Student: How can a binder grip a site made of exposed hydrophobic side chains, loop backbone and scattered charges? That is the problem posed by the PpiC domain of the chaperone SurA from Pseudoalteromonas atlantica.

The target sequence is: VAELKSRHILIKPSVILSDEKAEKMLTEFRKELLAGEADFAELAKEHSADPGSALRGGDLGWADPNVYVPAFRDTLQSLEVGEISQPVRSTHGWHLMQLMD

The starting minibinder, 80 residues long, is: MTDGERARERAKILRGLDEARQDKAQLQRLMAEVIRHFAGIKGPSLRDRARDVEKKSILRKQMAKADADMAELRRLIAGL

The predicted pose of the binder on its target:
């Protein structure tokens, strides 16, 4: 199967971080990234709740998209190379994704 | 707030505390891996040292956030 190279920022809602605020954080990050005012890797290192990929600037490496949960997989497969997704909800929380290759 | 509402809120906060504890435990395991990885490098370069410092800094900040979350949750439950 074809593999895709991607990165993401995960924000997990909790008792003290509402679902709406988590989504809003990613909306603001996306706005800053599209404006060239932020760096995806630095935002991931500082904010992502996925510590494994956060250490790599959000990098998930090359992977068969079918290893991901459906919401993430479907979004990733809909992106063009270089595109940053809208915030996407999955069972893990809210994701901002970028297809790298 | 009724006794039932208070009990449901307490249970929700306790689940949040448990989740934060699990998050910190995962971060501690990752920190141990980062430490072991660097300890295994013979003759580490300046780049090796910089990457080690950066990874530890990232993990320390995330652990501090987990600690702050637990402190806030403890404050919330104490107010019930």
């Amino acid at each position: 199967v074809a593999e895709l190279k991607s990165r993401h920022i995960l924000i997990k809602p909790s008792v003290i971080l509402s679902d709406e605020k988590a989504e809003k954080m990613l909306t603001e990050f996306r706005k800053e990234l599209l404006a060239g005012e932020a760096d995806f890797a630095e935002l991931a290192k500082e904010h992502s709740a996925d510590p494994g990929s956060a250490l790599r600037g959000g990098d998930l490496g090359w992977a068969d998209p079918n290893v991901y949960v459906p919401a993430f997989r479907d979004t990733l497969q809909s992106l063009e190379v270089g595109e940053i997704s809208q915030p996407v909800r999955s069972t893990h929380g809210w994701h901002l994704m970028q297809l790298m290759d | 707030m009724t006794d039932g509402e208070r009990a449901r809120e307490r249970a929700k906060i306790l689940r949040g505390l448990d989740e934060a504890r699990q998050d910190k435990a995962q971060l501690q395991r990752l920190m141990a891996e980062v430490i072991r990885h660097f300890a295994g490098i013979k003759g580490p370069s300046l780049r090796d040292r910089a990457r080690d410092v950066e990874k530890k800094s990232i993990l320390r900040k995330q652990m501090a956030k987990a600690d702050a979350d637990m402190a806030e949750l403890r404050r919330l439950i104490a107010g019930l």

Tutor: All structures and binding effects here are computed, so experiments might show something different. From the binder's first helix, K12 rests on target V15, D23 forms a salt bridge with target K12, and L27 and L30 cover target P51. Its second helix runs past target K45, S48 and L55 to reach V15 and I16.

Student: With the start as the current lead, what do I13Y, E54D and L73F do?

Tutor: Together they are predicted to be very harmful. In the lead, I13 grazes target V15, L73 sits against target V15 and I16, and E54 pairs with target K45. The mutant has no reliable placement. Its rings may crowd the loop, or the shorter aspartate may reach the lysine poorly.

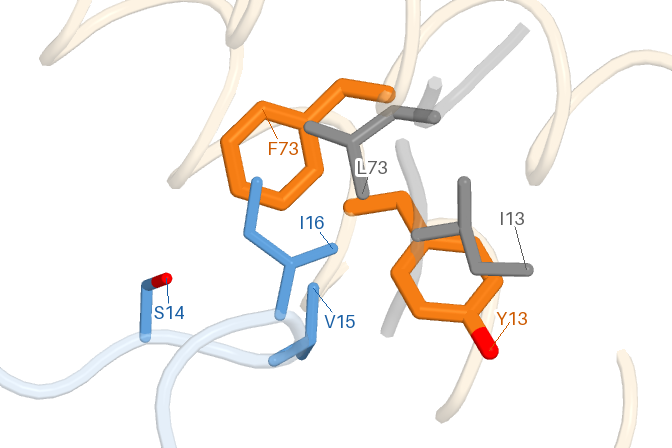
L73F and I13Y are shown with old side chains in gray, new ones in orange, and target S14, V15 and I16 in blue. Throughout, dashed lines are the polar contacts of just the one model drawn; only those that persist from model to model count as bonds in the text.

Student: What about E54Y alone?

Tutor: This mutant is predicted to bind more weakly. Binder E54 lies close to the like charge of target E42, but also leans on target K45 and forms a salt bridge with it. The tyrosine's contacts are uncertain, though losing that attraction plausibly costs more than relieving the repulsion gains.

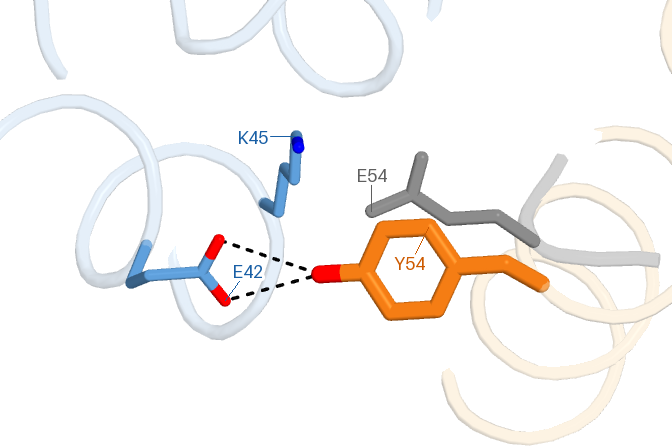
E54Y is shown beside target E42 and K45.

Student: And K12V, L30V and Q62L?

Tutor: The set is predicted to be harmful. Valines may fall short of target V15 and P51, which binder K12 and L30 touch, and a leucine side chain cannot make Q62's hydrogen bond to the backbone of target S48. Without a dependable model of the complex, these remain possibilities.

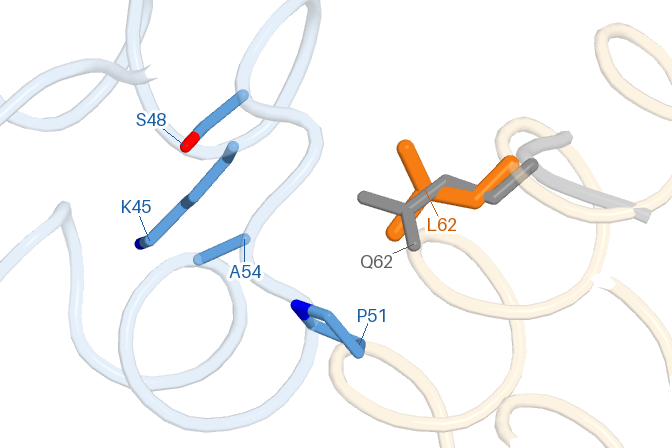
Q62L appears with target K45, S48, P51 and A54.

Student: How does K55I fare?

Tutor: Weaker binding is predicted. Binder K55 lies against target L55, a reminder that lysine has a long hydrocarbon stem. Isoleucine is more hydrophobic but shorter and branched, so it may fit less well, although its position is unresolved.

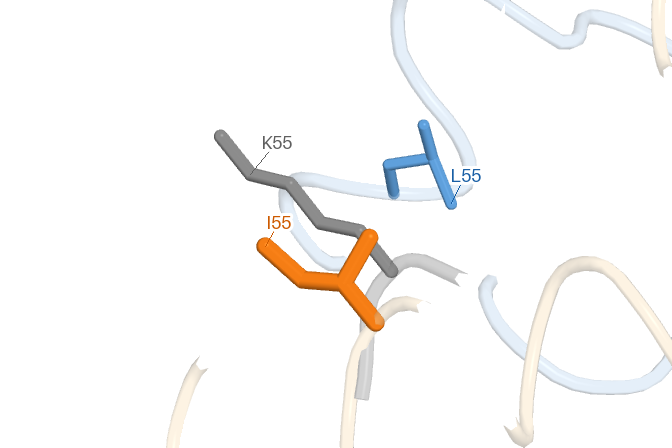
Binder K55I is drawn next to target L55.

Student: What happens with K12L, Q26W and D69Y?

Tutor: The mutant is predicted to bind much more weakly. Originally, binder K12 meets target V15, Q26 brushes target P51, and D69 rests on target I16. The large rings may be hard to accommodate, but no trustworthy arrangement emerges to show which mutation matters.

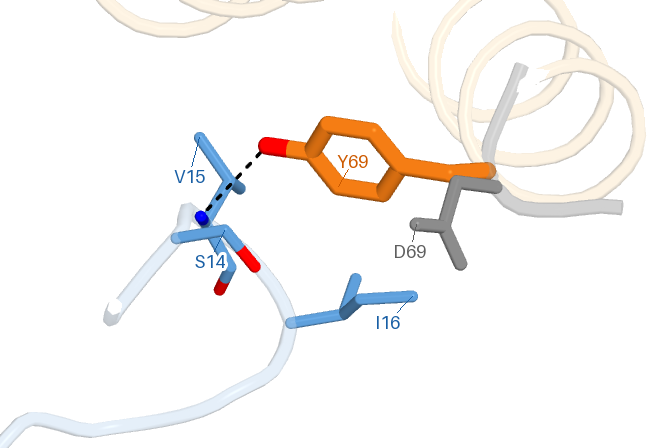
D69Y is shown by target S14, V15 and I16.

Student: And Q62P by itself?

Tutor: It is predicted to be very harmful, and the binder's placement becomes uncertain. Proline gives up the hydrogen bond to target S48. It also lacks the backbone amide hydrogen that a helix needs, so it probably distorts the second helix within the interface.

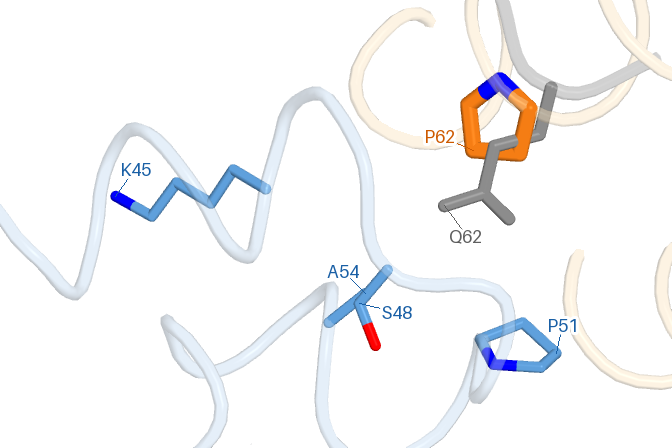
Q62P is laid onto the earlier design's pose near target K45, S48, P51 and A54.

Student: What do L30A, E54K and I58V do together?

Tutor: Much weaker binding is predicted, with no clear bound arrangement. Trimming binder L30 would remove cover from target P51, and trimming I58 would do the same at target K45 and L55. E54K also puts a positive charge where target K45 has an acidic partner. Any of these could contribute.

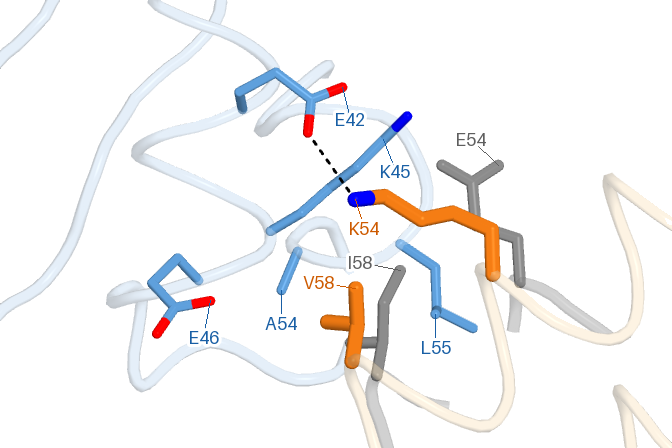
I58V and E54K appear with target E42, K45, E46, A54 and L55.

Student: How about E54R, L59I and L76F?

Tutor: These are predicted to be strongly harmful. Arginine cannot keep the salt bridge to target K45, isoleucine reshapes the side chain lying on target L55, and phenylalanine enlarges one that only skims target I16. The new contacts cannot be assigned, nor the effects separated.

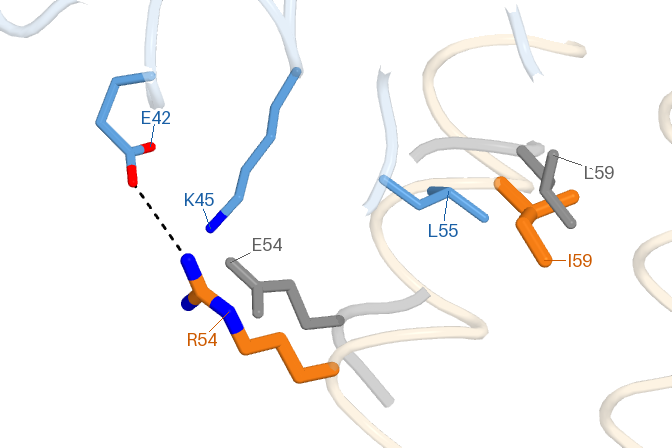
E54R and L59I are drawn with target E42, K45 and L55.

Student: What does Q62K do?

Tutor: This mutant is predicted to bind much more tightly, and it becomes the current lead. Glutamine hydrogen-bonds to the backbone of target S48, whereas lysine reaches the backbone of both K45 and S48. A target helix ends here, and such ends expose carbonyl oxygens, which probably suit lysine's positive tip. Binder Q26 also settles against target P51.

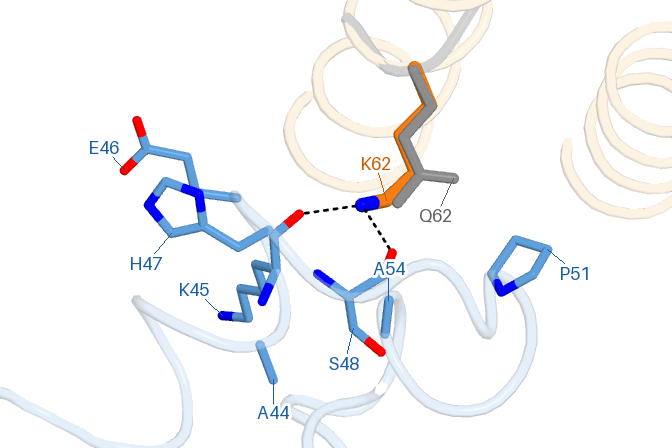
Q62K is shown among target residues including K45, H47 and S48.

Student: From that lead, what about Q26E, K55M and K62A?

Tutor: The combination is predicted to be very harmful. Alanine cannot supply K62's hydrogen bonds, which is a likely cause. However, the residues touching target P51 and L55 change as well, and the mutant cannot be placed with confidence.

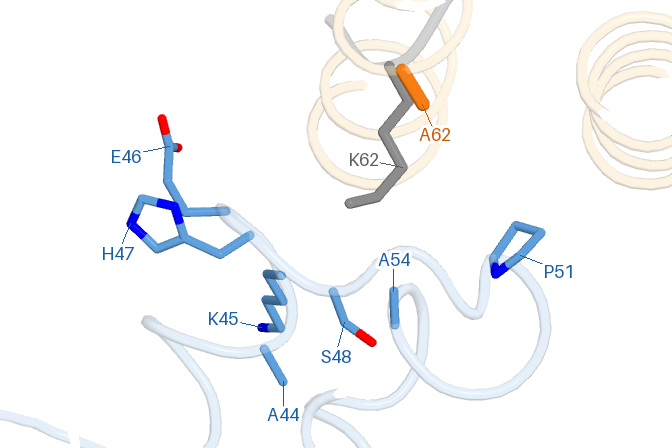
K62A appears with target residues including K45 and S48.

Student: And K12F, E54Y and D69L?

Tutor: Binding is predicted to be far weaker. Charged binder residues lying on target V15, K45 and I16 all become more hydrophobic, and no convincing complex results. E54Y is unfavorable alone in the starting design, so losing its salt bridge may be part of the cost.

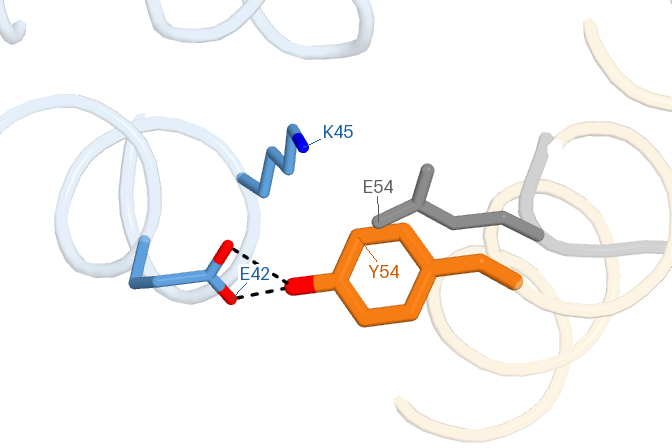
E54Y is drawn near target E42 and K45.

Student: What comes of I13L, L27H and A68E?

Tutor: They are predicted to be very harmful. Binder position 13 still only grazes target V15, and position 68 makes no lasting contact either way. But histidine loses L27's hold on target P51, and binder D23 loses its salt bridge with target K12. The likeliest reading is that a polar ring suits the proline's nonpolar face poorly.

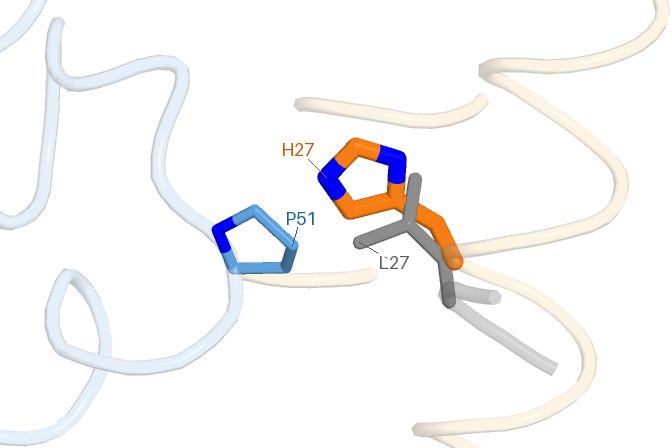
L27H is shown with target P51.

Student: And I13L with A20F and Q26E?

Tutor: This set is predicted to be helpful, and all three mutations enter the current lead. Where A20 has no stable contact, F20 lies across target S14 and I16, and L13 now sits firmly on target V15. Meanwhile E26 barely reaches target P51, and binder E54 loses its packing against target K45. Better cover of the loop seems to outweigh those losses, though no mutation is isolated.

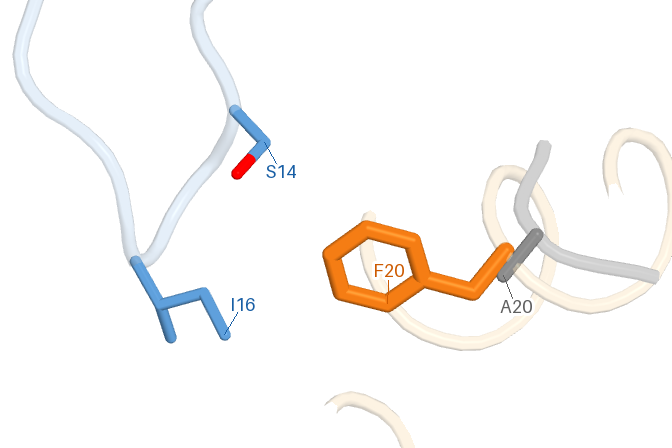
A20F appears beside target S14 and I16.

Student: What about L59E on that background?

Tutor: The mutant is predicted to bind much more weakly. Binder L59 makes a leucine-to-leucine contact with target L55. The new arrangement is unresolved, but glutamate would remove that hydrophobic match and put a charge where shedding water is costly.

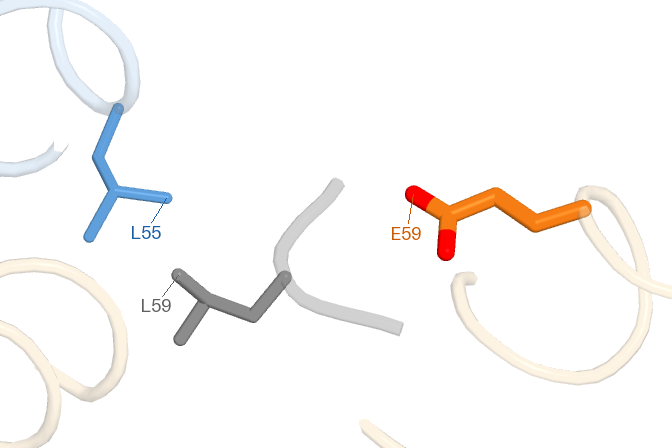
L59E is overlaid on the earlier design's pose beside target L55.

Student: How do E26M, I58F and K62D fare?

Tutor: They are predicted to be highly harmful, leaving no dependable pose. Aspartate would offer a negative charge to the target carbonyls that K62 engages, and phenylalanine may overfill I58's place against target K45 and L55. Methionine's effect near target P51 cannot be separated from these.

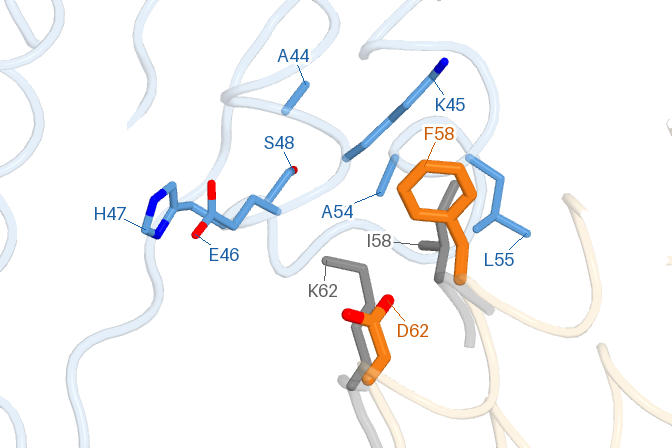
K62D and I58F are shown with target residues including K45, S48 and L55.

Student: What about K12M, D23E and L59S?

Tutor: Far weaker binding is predicted. Glutamate keeps D23's charge, but its length may upset the salt bridge to target K12. Serine offers target L55 little of leucine's surface, and methionine alters the binder side chain on target V15. These are inferences, since the mutant's contacts are unknown.

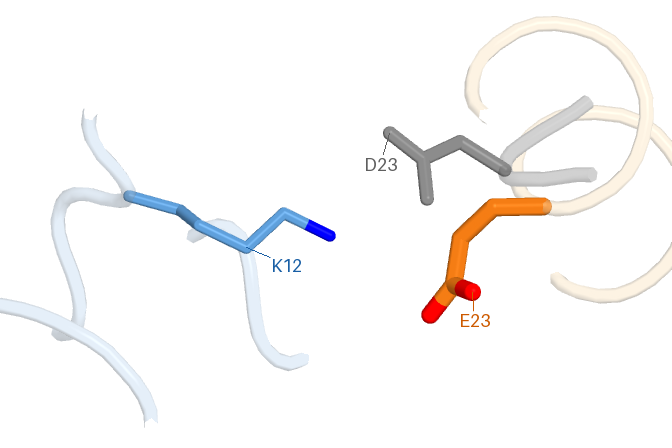
Binder D23E is superimposed on the earlier design's pose near target K12.

Student: And K12R, V53A and L73V?

Tutor: This mutant is predicted to bind more tightly and becomes the current lead. Binder R12 keeps the contact with target V15, position 53 has no steady contact before or after, and V73 only skims target V15 and I16, where leucine sits snugly. Binder E72 regains the contact with target I16 seen at the start. These contacts do not clearly explain the gain.

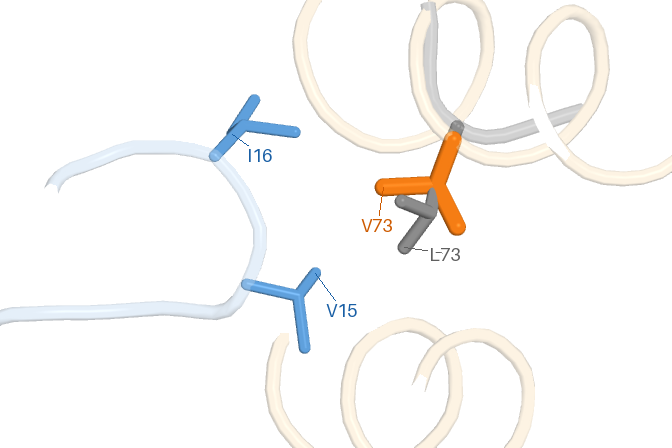
L73V is drawn beside target V15 and I16.

Student: Which design is best overall?

Tutor: The one carrying K12R, I13L, A20F, Q26E, V53A, Q62K and L73V. It is predicted to bind much more tightly than the start, and its interface is modelled with confidence.

Its sequence is: MTDGERARERARLLRGLDEFRQDKAELQRLMAEVIRHFAGIKGPSLRDRARDAEKKSILRKKMAKADADMAEVRRLIAGL

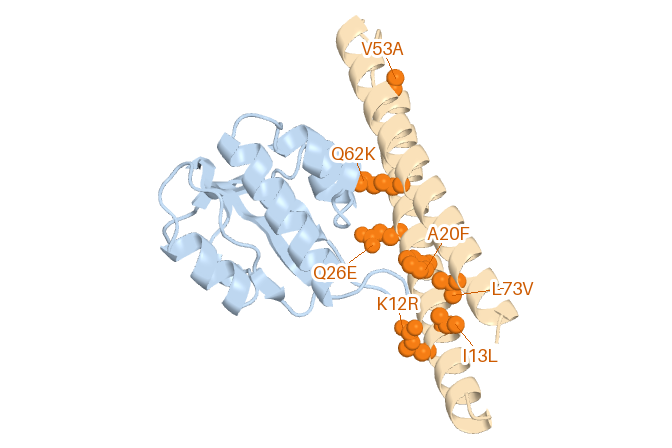
The whole final complex shows the target in pale blue and the binder in pale orange, with side chains that differ from the start as orange spheres.

Student: So what does this target want from a binder?

Tutor: The predictions favor lysine at binder position 62, donating hydrogen bonds to the backbone of target K45 and S48. That is the only gain traced to a single mutation. They also favor keeping the acids D23 and E54 opposite target K12 and K45.

Around these polar anchors, they favor closely fitted nonpolar surface. Binder L27 and L30 cover target P51, while L30, K55, I58 and L59 gather around target L55. Binder R12 and L13 meet target V15, and the aromatic F20 joins D69 and E72 at target I16, although the evidence along this loop comes from combined mutations.

The predictions argue against proline at binder position 62, an acid at 59, tyrosine at 54 and isoleucine at 55. Less directly, they disfavor a polar residue at 27, a positive charge at 54, and a small or acidic one at 62. Added hydrophobicity alone is not enough: it appears to help where the side chain fits and the salt bridges and hydrogen bonds survive.